Substitutions in a nanobody against a tyrosine-protein phosphatase domain-containing protein

The target is a tyrosine-protein phosphatase domain-containing protein from Panpulmonata.

Target sequence, possibly a single domain: MLLSPPGPMLGTVEDFWSLVWSENSRLIAMLCRIVERCQNQSYKYWPEVGECLDVDDVIIKTDVEDDRGTHIIRKIGLRHMKTGERRDVIHLQFLSWPDNSLPCLPTFLTFWKTFRKYKCPSSGLPIIHCRLAHVTY

Starting nanobody, numbered sequentially along the chain: EVQLVESGGGLVQTGGSLRLSCTASGSISDFDFIGWYRQVPGTQYELVAGILLGILIFYEDSVKGRFTISRDNAKNTLYLQMNSLKPEDTGMYYCAGLLRYSDDASWGQGTQVTVSS

Computed backbone of the complex, before any changes:
Amino acid sequence: MLLSPPGPMLGTVEDFWSLVWSENSRLIAMLCRIVERCQNQSYKYWPEVGECLDVDDVIIKTDVEDDRGTHIIRKIGLRHMKTGERRDVIHLQFLSWPDNSLPCLPTFLTFWKTFRKYKCPSSGLPIIHCRLAHVTY
Amino acid sequence: EVQLVESGGGLVQTGGSLRLSCTASGSISDFDFIGWYRQVPGTQYELVAGILLGILIFYEDSVKGRFTISRDNAKNTLYLQMNSLKPEDTGMYYCAGLLRYSDDASWGQGTQVTVSS
Repeated sequence: MLLSPPGPMLGTVEDFWSLVWSENSRLIAMLCRIVERCQNQSYKYWPEVGECLDVDDVIIKTDVEDDRGTHIIRKIGLRHMKTGERRDVIHLQFLSWPDNSLPCLPTFLTFWKTFRKYKCPSSGLPIIHCRLAHVTY
Repeated sequence: EVQLVESGGGLVQTGGSLRLSCTASGSISDFDFIGWYRQVPGTQYELVAGILLGILIFYEDSVKGRFTISRDNAKNTLYLQMNSLKPEDTGMYYCAGLLRYSDDASWGQGTQVTVSS
């Protein structure tokens, strides 16, 4: 299980996706809301559904977004431009983390059970990041 | 099947300290998540502090800097060191967690903490 601590040189979308690719990660757990604009809990590092983002040699596309109320499940496709290799990454965003507080156990455990269902032993380690201002590895 | 048993509660004056213990009947390292909850009568359970995957530690904002969660894998025990206690910390404190092979949370029976003014 890969936990992403804060790092002084991490703060770009490119660094995050490079880590996802190099570690062959197929599952991301985001334990915070996006605070868009002036108050960042985490930066939005993925494209809108149906749009693409080019990061180094990898094309990132959000294929599906399924809002379950307490969390969002996304399927994000990655394609390496030079090799043509394709991967699917499941992105799970927990939405019920109150500002300055902790979530209730039943809501968090529902999210965590969903995380466990998507965990794949044959892929690289999942990435988990918290409500810090940086994307952490 | 894993039982959690809390101890260490009691009556303490404002500004005092208590250390809660939660002993697991099995391996405490088998919990994906384990933590301390408290209940003020007439309200829902409030997560006070927790440990996810043995590494990621969470605190409720109102206890941050005053409470410290820790665990001792050799003793299969989870601790909550509670310093600078306030009357609003009064409540029934429960140890609870989710074993990695279980779909249901494990709960202790609770230990009472009462902080007098």

Every structure and binding outcome described here is computed, not measured.

Trial 1. Q: What happens when the binder takes lysine in place of Asp32, tryptophan in place of both Ile55 and Leu99, and leucine in place of Ala105? Asp32 hydrogen-bonds to and lies against target Trp112, Ile55 has no stable partner, Leu99 makes a backbone hydrogen bond with target Arg116, and Ala105 touches target Leu105. A: The variant scores below the starting design, which remains the baseline. It has no reliable placement on the target. Reversing the charge at binder position 32, near target Arg116, may contribute, but the four effects cannot be separated.

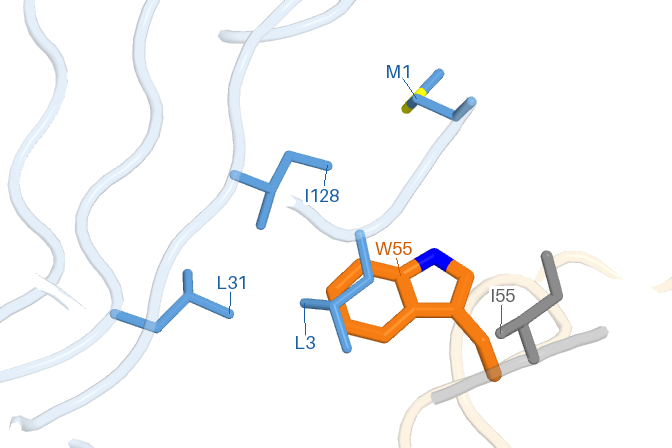
Tryptophan (orange) in place of binder Ile55 (gray), with target Met1, Leu3, Leu31 and Ile128 (blue). Dashes in these pictures mark polar contacts in a single prediction; the discussion ignores those that don't recur across predictions.

Trial 2. Q: How does the binder fare with alanine in place of both Phe33 and Tyr59? Phe33, in CDR1, rests against target Leu105 and Phe108, while Tyr59, in CDR2, only grazes target Leu102. A: Predicted binding is weaker, and the baseline stays. The binding geometry becomes uncertain. Removing the Phe33 ring from a hydrophobic helix surface is a plausible cause, though neither substitution is tested alone.

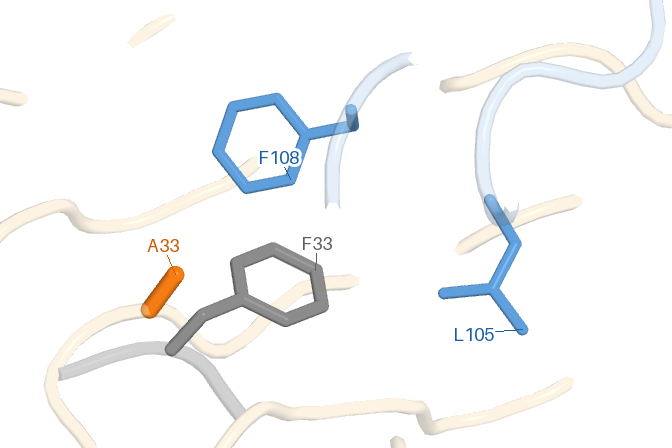
Alanine in place of binder Phe33, with target Leu105 and Phe108.

Trial 3. Q: What does valine in place of Ile55 do? This binder CDR2 residue has no consistent contact with the target. A: The substitution is predicted to be tolerated, scoring about level with the baseline, and is not carried forward. Valine just brushes target Tyr137, so the methyl group it lacks probably contributes little.

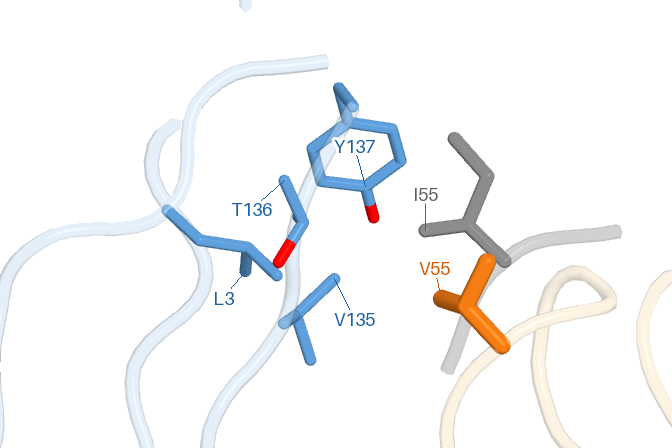
Valine in place of binder Ile55, with target Leu3, Val135, Thr136 and Tyr137.

Trial 4. Q: What follows from glutamate in place of Arg100, a binder CDR3 residue that makes a backbone hydrogen bond with target Arg116? A: Predicted affinity is essentially unchanged, and the baseline keeps arginine. Glutamate makes the same bond. A main-chain contact can survive a reversal of side-chain charge, which likely explains the result.

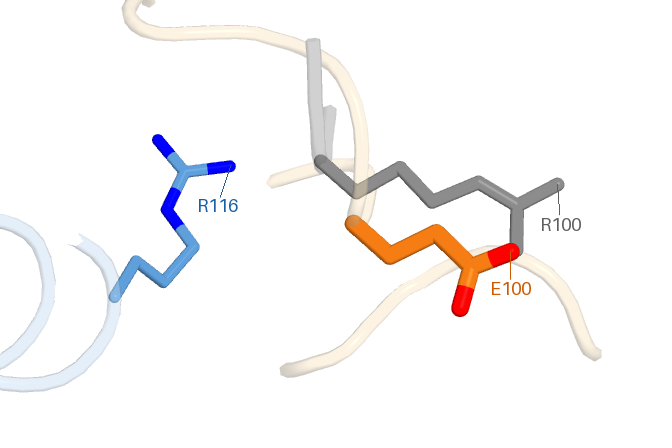
Glutamate in place of binder Arg100, with target Arg116.

Trial 5. Q: What is the effect of glutamate in place of Leu52 and isoleucine in place of Leu53 in the binder's CDR2? Both leucines lie against target Trp112, and Leu52 also meets target Phe108. A: The pair is predicted to be severely damaging and is dropped. No dependable bound arrangement emerges. Burying a carboxylate against aromatic rings is generally costly, which makes glutamate the likelier cause, though the altered branching at position 53 may also matter.

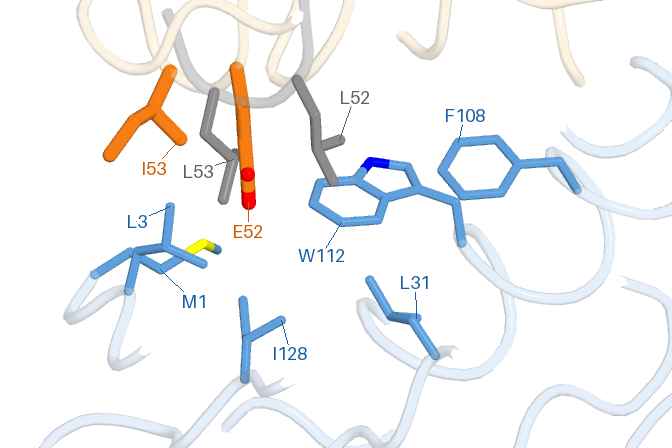
Glutamate and isoleucine in place of binder Leu52 and Leu53, with target residues including Phe108 and Trp112.

Trial 6. Q: How does the binder respond to tyrosine in place of Phe33, methionine in place of Leu56, tryptophan in place of Ala96 and isoleucine in place of Ala105? Phe33 touches target Leu105 and Phe108, and Leu56 in CDR2 touches target Cys130. Both CDR3 alanines meet target Leu105, Ala96 only faintly. A: Predicted binding is stronger, and this variant becomes the baseline. Tyr33 keeps the same partners, Met56 reaches target Leu3 and Ile128, Trp96 rests on target Leu105, and Ile105 meets target Leu109. Binder Trp107 loses its contact with target Leu105. Larger hydrophobic side chains may cover the helix more fully, but no single substitution can take the credit.

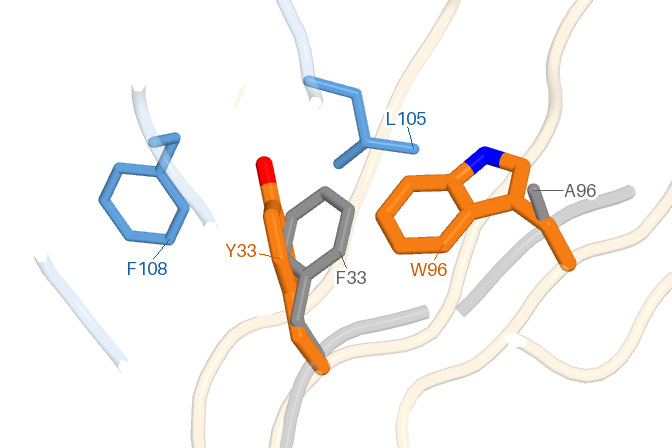
Tyrosine and tryptophan in place of binder Phe33 and Ala96, with target Leu105 and Phe108.

Trial 7. Q: What if the binder has asparagine in place of Asp32, leucine in place of Ile55, glutamate in place of Asp103 and valine in place of Ile105? Asp32 hydrogen-bonds to target Trp112, Ile55 now touches target Leu3, and Ile105 touches target Leu109. Asp103, in CDR3, has packing and a backbone hydrogen bond with target Lys113, plus a salt bridge with target Arg116. A: The variant scores far below the baseline and is set aside. Its contacts cannot be assigned with confidence. Each substitution is conservative, but together they may disturb the charge and reach that these contacts need.

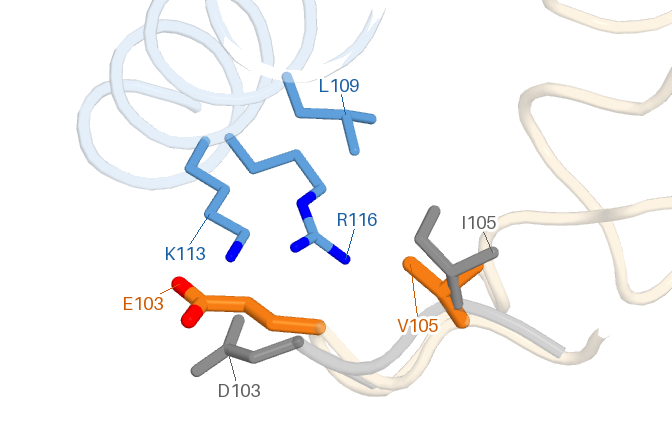
Glutamate and valine in place of binder Asp103 and Ile105, overlaid on the baseline pose, with target Leu109, Lys113 and Arg116.

Trial 8. Q: What comes of aspartate in place of Tyr33, valine in place of Leu53, isoleucine in place of Leu99 and leucine in place of Ile105? Binder Tyr33 contacts target Leu105 and Phe108, Leu53 contacts target Met1 and Trp112, Leu99 has its backbone bond with target Arg116, and Ile105 meets target Leu109. A: Predicted affinity is much lower, so the baseline stands. The binder finds no convincing position. A charge at position 33 probably suits the hydrophobic helix poorly, although the other substitutions may share the blame.

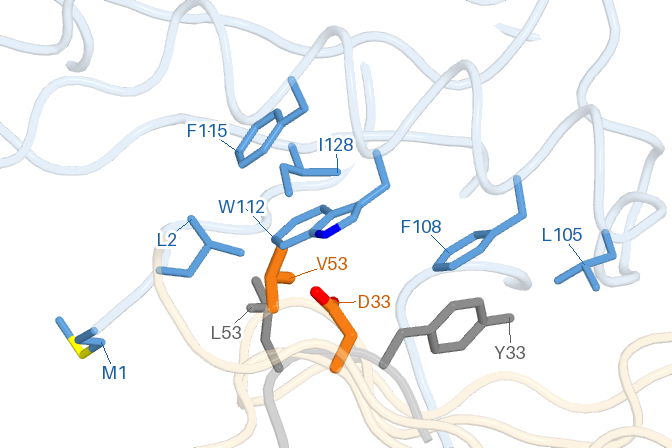
Valine and aspartate in place of binder Leu53 and Tyr33, with target residues including Leu105, Phe108 and Trp112.

Trial 9. Q: What does glycine in place of Asp32 do on its own? This binder CDR1 aspartate sits against target Trp112 and hydrogen-bonds to it. A: The substitution is predicted to be damaging and is not kept. The modelled complex is too uncertain to show new contacts. Glycine has no side chain to offer the tryptophan and may also loosen the loop.

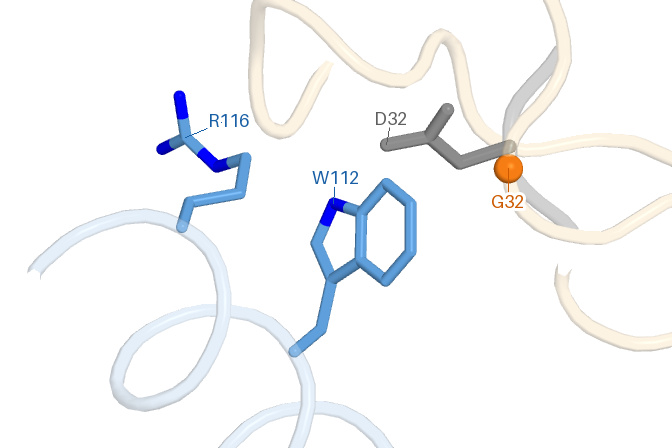
Glycine in place of binder Asp32, with target Trp112 and Arg116.

Trial 10. Q: What happens with methionine in place of Ile34 and valine in place of Ser102? Binder Ile34, in CDR1, has no regular target contact, and Ser102, in CDR3, makes a backbone hydrogen bond with target Arg116. A: The variant scores above the baseline and replaces it. Met34 still lacks a steady partner, and Val102 keeps the backbone bond. Elsewhere, target Arg116 gains a salt bridge with binder Asp32 and packing with binder Leu98, while binder Trp107 returns to target Leu105. The benefit may come indirectly from how the loops settle, and either substitution could be responsible.

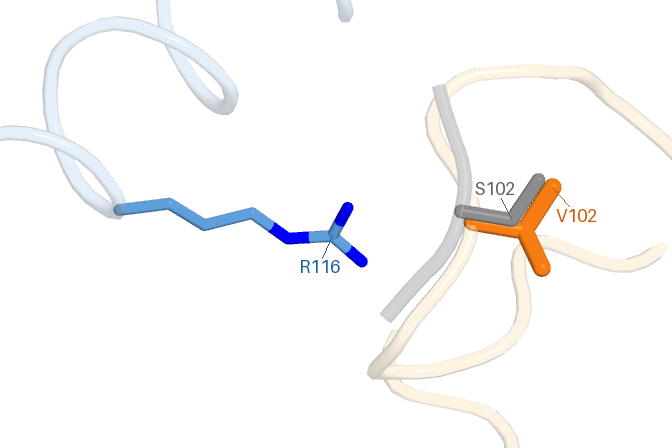
Valine in place of binder Ser102, with target Arg116.

Trial 11. Q: How do proline in place of Leu52 and glutamate in place of Asp103 affect the binder? Leu52 lies against target Phe108 and Trp112, while Asp103 touches target Lys113 and pairs with target Arg116. A: Predicted binding is far weaker, and neither is retained. No trustworthy docking is found. Proline could distort CDR2 and give up leucine's packing, while the longer acid could misalign the salt bridge.

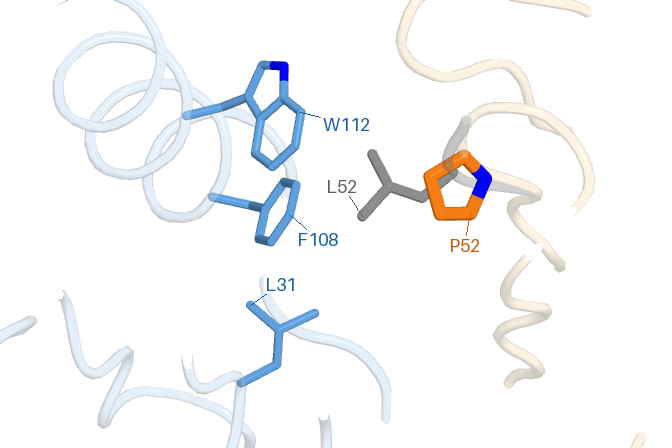
Proline in place of binder Leu52, overlaid on the baseline pose, with target Leu31, Phe108 and Trp112.

Trial 12. Q: What about threonine in place of Arg100 and isoleucine in place of Asp103? In this baseline, binder Arg100 only skims target Arg116, whereas Asp103 forms a salt bridge with it and touches target Lys113. A: Predicted affinity is lower, and the baseline holds. Thr100 makes a backbone hydrogen bond with target Arg116, and Ile103 lies against target Leu109 and Lys113, but the salt bridge from position 103 is gone. Since position 100 accepts glutamate in trial 4, the lost charge pair is the likelier cause.

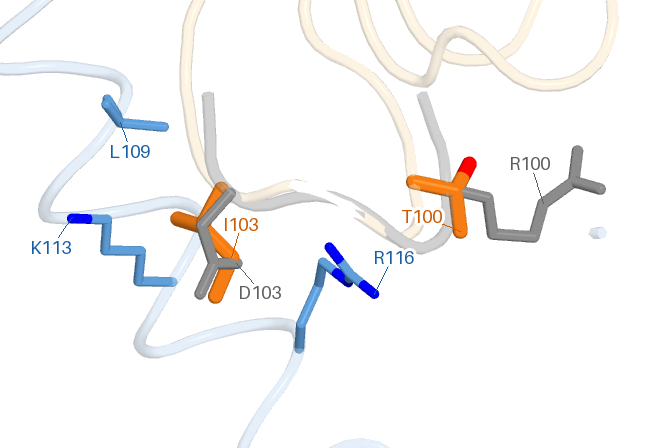
Isoleucine and threonine in place of binder Asp103 and Arg100, with target Leu109, Lys113 and Arg116.

Trial 13. Q: What results from phenylalanine in place of Tyr33, tyrosine in place of Leu52, methionine in place of Tyr59 and threonine in place of Trp96? Binder Tyr33 meets target Leu105 and Phe108, Leu52 meets target Phe108 and Trp112, Tyr59 grazes target Leu102, and Trp96 covers target Leu105. A: The combination is predicted to be highly damaging and is discarded. Its placement is unresolved. Phenylalanine already serves at position 33 in the starting design, so crowding at 52 or lost bulk at 96 seems more likely to be the cause.

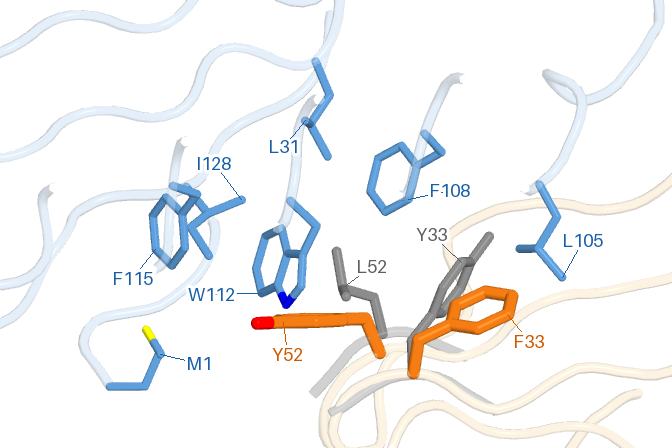
Tyrosine and phenylalanine in place of binder Leu52 and Tyr33, overlaid on the baseline pose, with target residues including Leu105, Phe108 and Trp112.

Trial 14. Q: How does tryptophan in place of Asp32 fare? The binder's aspartate currently has a hydrogen bond with target Trp112 and a salt bridge with target Arg116. A: It scores below the baseline and is not adopted. Trp32 touches target Leu2, Trp112 and Ile128, and the binder shifts. Binder Tyr33 gains contact with target Leu102 and a hydrogen bond to the backbone of target Pro103, and binder Phe58 reaches target Ser101. However, binder Leu52 and Leu53 leave target Trp112, and Met56 leaves target Leu31. The bulky ring apparently displaces more useful contacts than it creates.

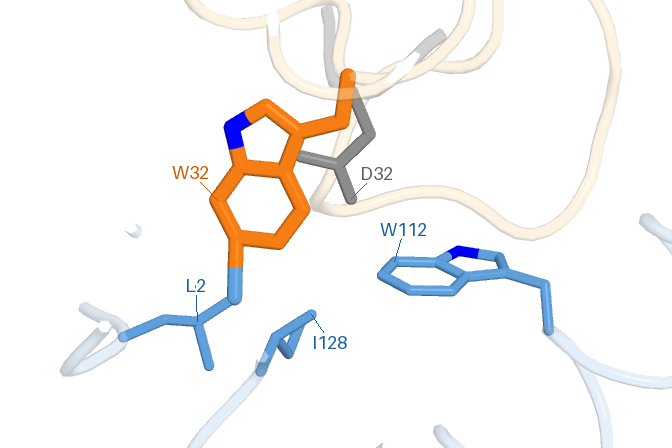
Tryptophan in place of binder Asp32, with the earlier binder overlaid on the new pose beside target Leu2, Trp112 and Ile128.

Trial 15. Q: What is the effect of isoleucine in place of Leu98, a binder CDR3 residue resting against target Leu109 and Arg116? A: Predicted affinity is higher, making this the new baseline. Ile98 keeps only the contact with target Leu109. Binder Asp61 gains a backbone-to-backbone hydrogen bond with target Asn100, and Ile105 reaches target Pro106, while Asp32 loses its salt bridge. Branching nearer the backbone may seat the binder better overall, though the local contacts alone do not explain the gain.

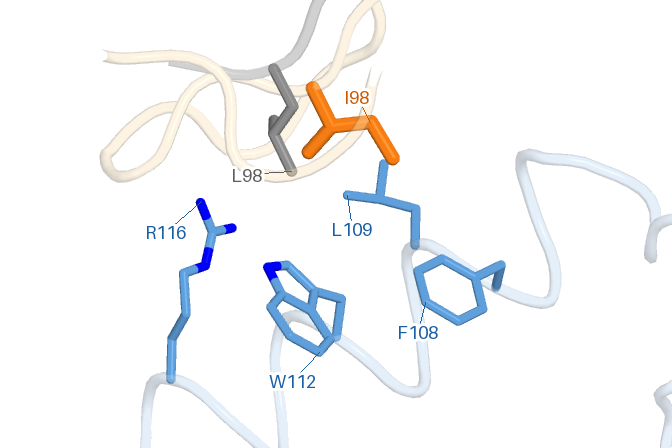
Isoleucine in place of binder Leu98, with target Phe108, Leu109, Trp112 and Arg116.

Trial 16. Q: What does asparagine in place of Leu52 do? The binder's leucine nestles against target Phe108 and Trp112. A: Predicted binding is much weaker, and leucine stays. The variant cannot be positioned reliably. Asparagine is close to leucine in size but polar, so this lone substitution suggests that the two rings need a hydrophobic partner.

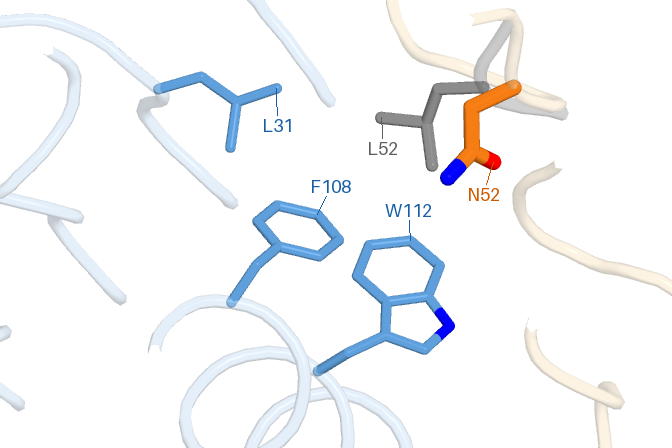
Asparagine in place of binder Leu52, overlaid on the baseline pose, with target Leu31, Phe108 and Trp112.

Trial 17. Q: What follows from glutamate in place of Asp32, where the binder touches and hydrogen-bonds to target Trp112? A: The substitution is predicted to be tolerated, with no clear gain, and the baseline keeps aspartate. Glutamate preserves both interactions and adds a salt bridge with target Arg116, while binder Arg100 loses its backbone bond to that residue. The gain and loss may offset each other.

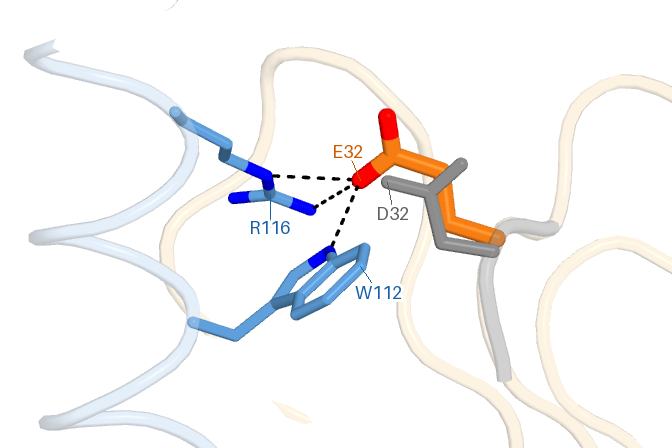
Glutamate in place of binder Asp32, with target Trp112 and Arg116.

The best design overall comes from trial 15 and carries Tyr33, Met34, Met56, Trp96, Ile98, Val102 and Ile105. It scores far above the starting nanobody, and its interface is predicted with moderate confidence.

Final sequence: EVQLVESGGGLVQTGGSLRLSCTASGSISDFDYMGWYRQVPGTQYELVAGILLGIMIFYEDSVKGRFTISRDNAKNTLYLQMNSLKPEDTGMYYCWGILRYVDDISWGQGTQVTVSS

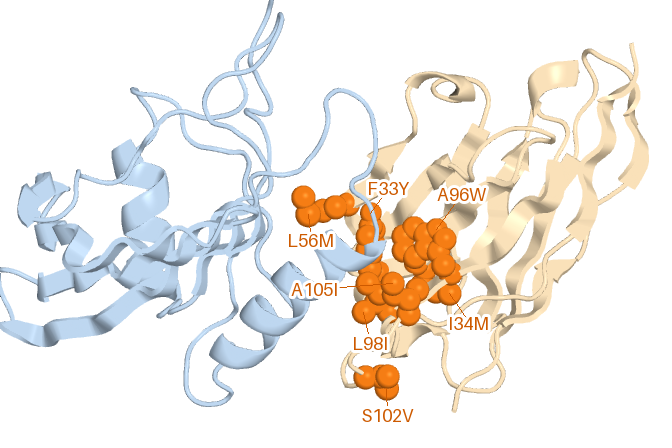
The final complex, with the target pale blue, the binder pale orange and the side chains that differ from the start as orange spheres.

The predictions favor a binder that covers the target's hydrophobic helix face of Leu105, Phe108, Leu109 and Trp112. On the binder, that means an aromatic ring at 33, leucines at 52 and 53, and isoleucine at 98, which is predicted to be advantageous on its own. Trp96 and Ile105 extend the cover, although their support comes from a group of substitutions. Beside the helix, binder Leu47 and Phe58 meet target Leu102, and Met56 meets target Ile128 and Cys130.

Toward the helix's basic end, the predictions favor acidic binder residues: aspartate or glutamate at 32 to hydrogen-bond with target Trp112, and probably aspartate at 103 beside target Lys113 and Arg116. Binder positions 99, 100 and 102 hold target Arg116 through backbone bonds, so loop shape may matter more there than side-chain identity.

The clearest things to avoid in the binder are a polar residue at 52 and glycine or tryptophan at 32. Combined substitutions also argue, less directly, against proline or tyrosine at 52, alanine or aspartate at 33, and replacing Asp103.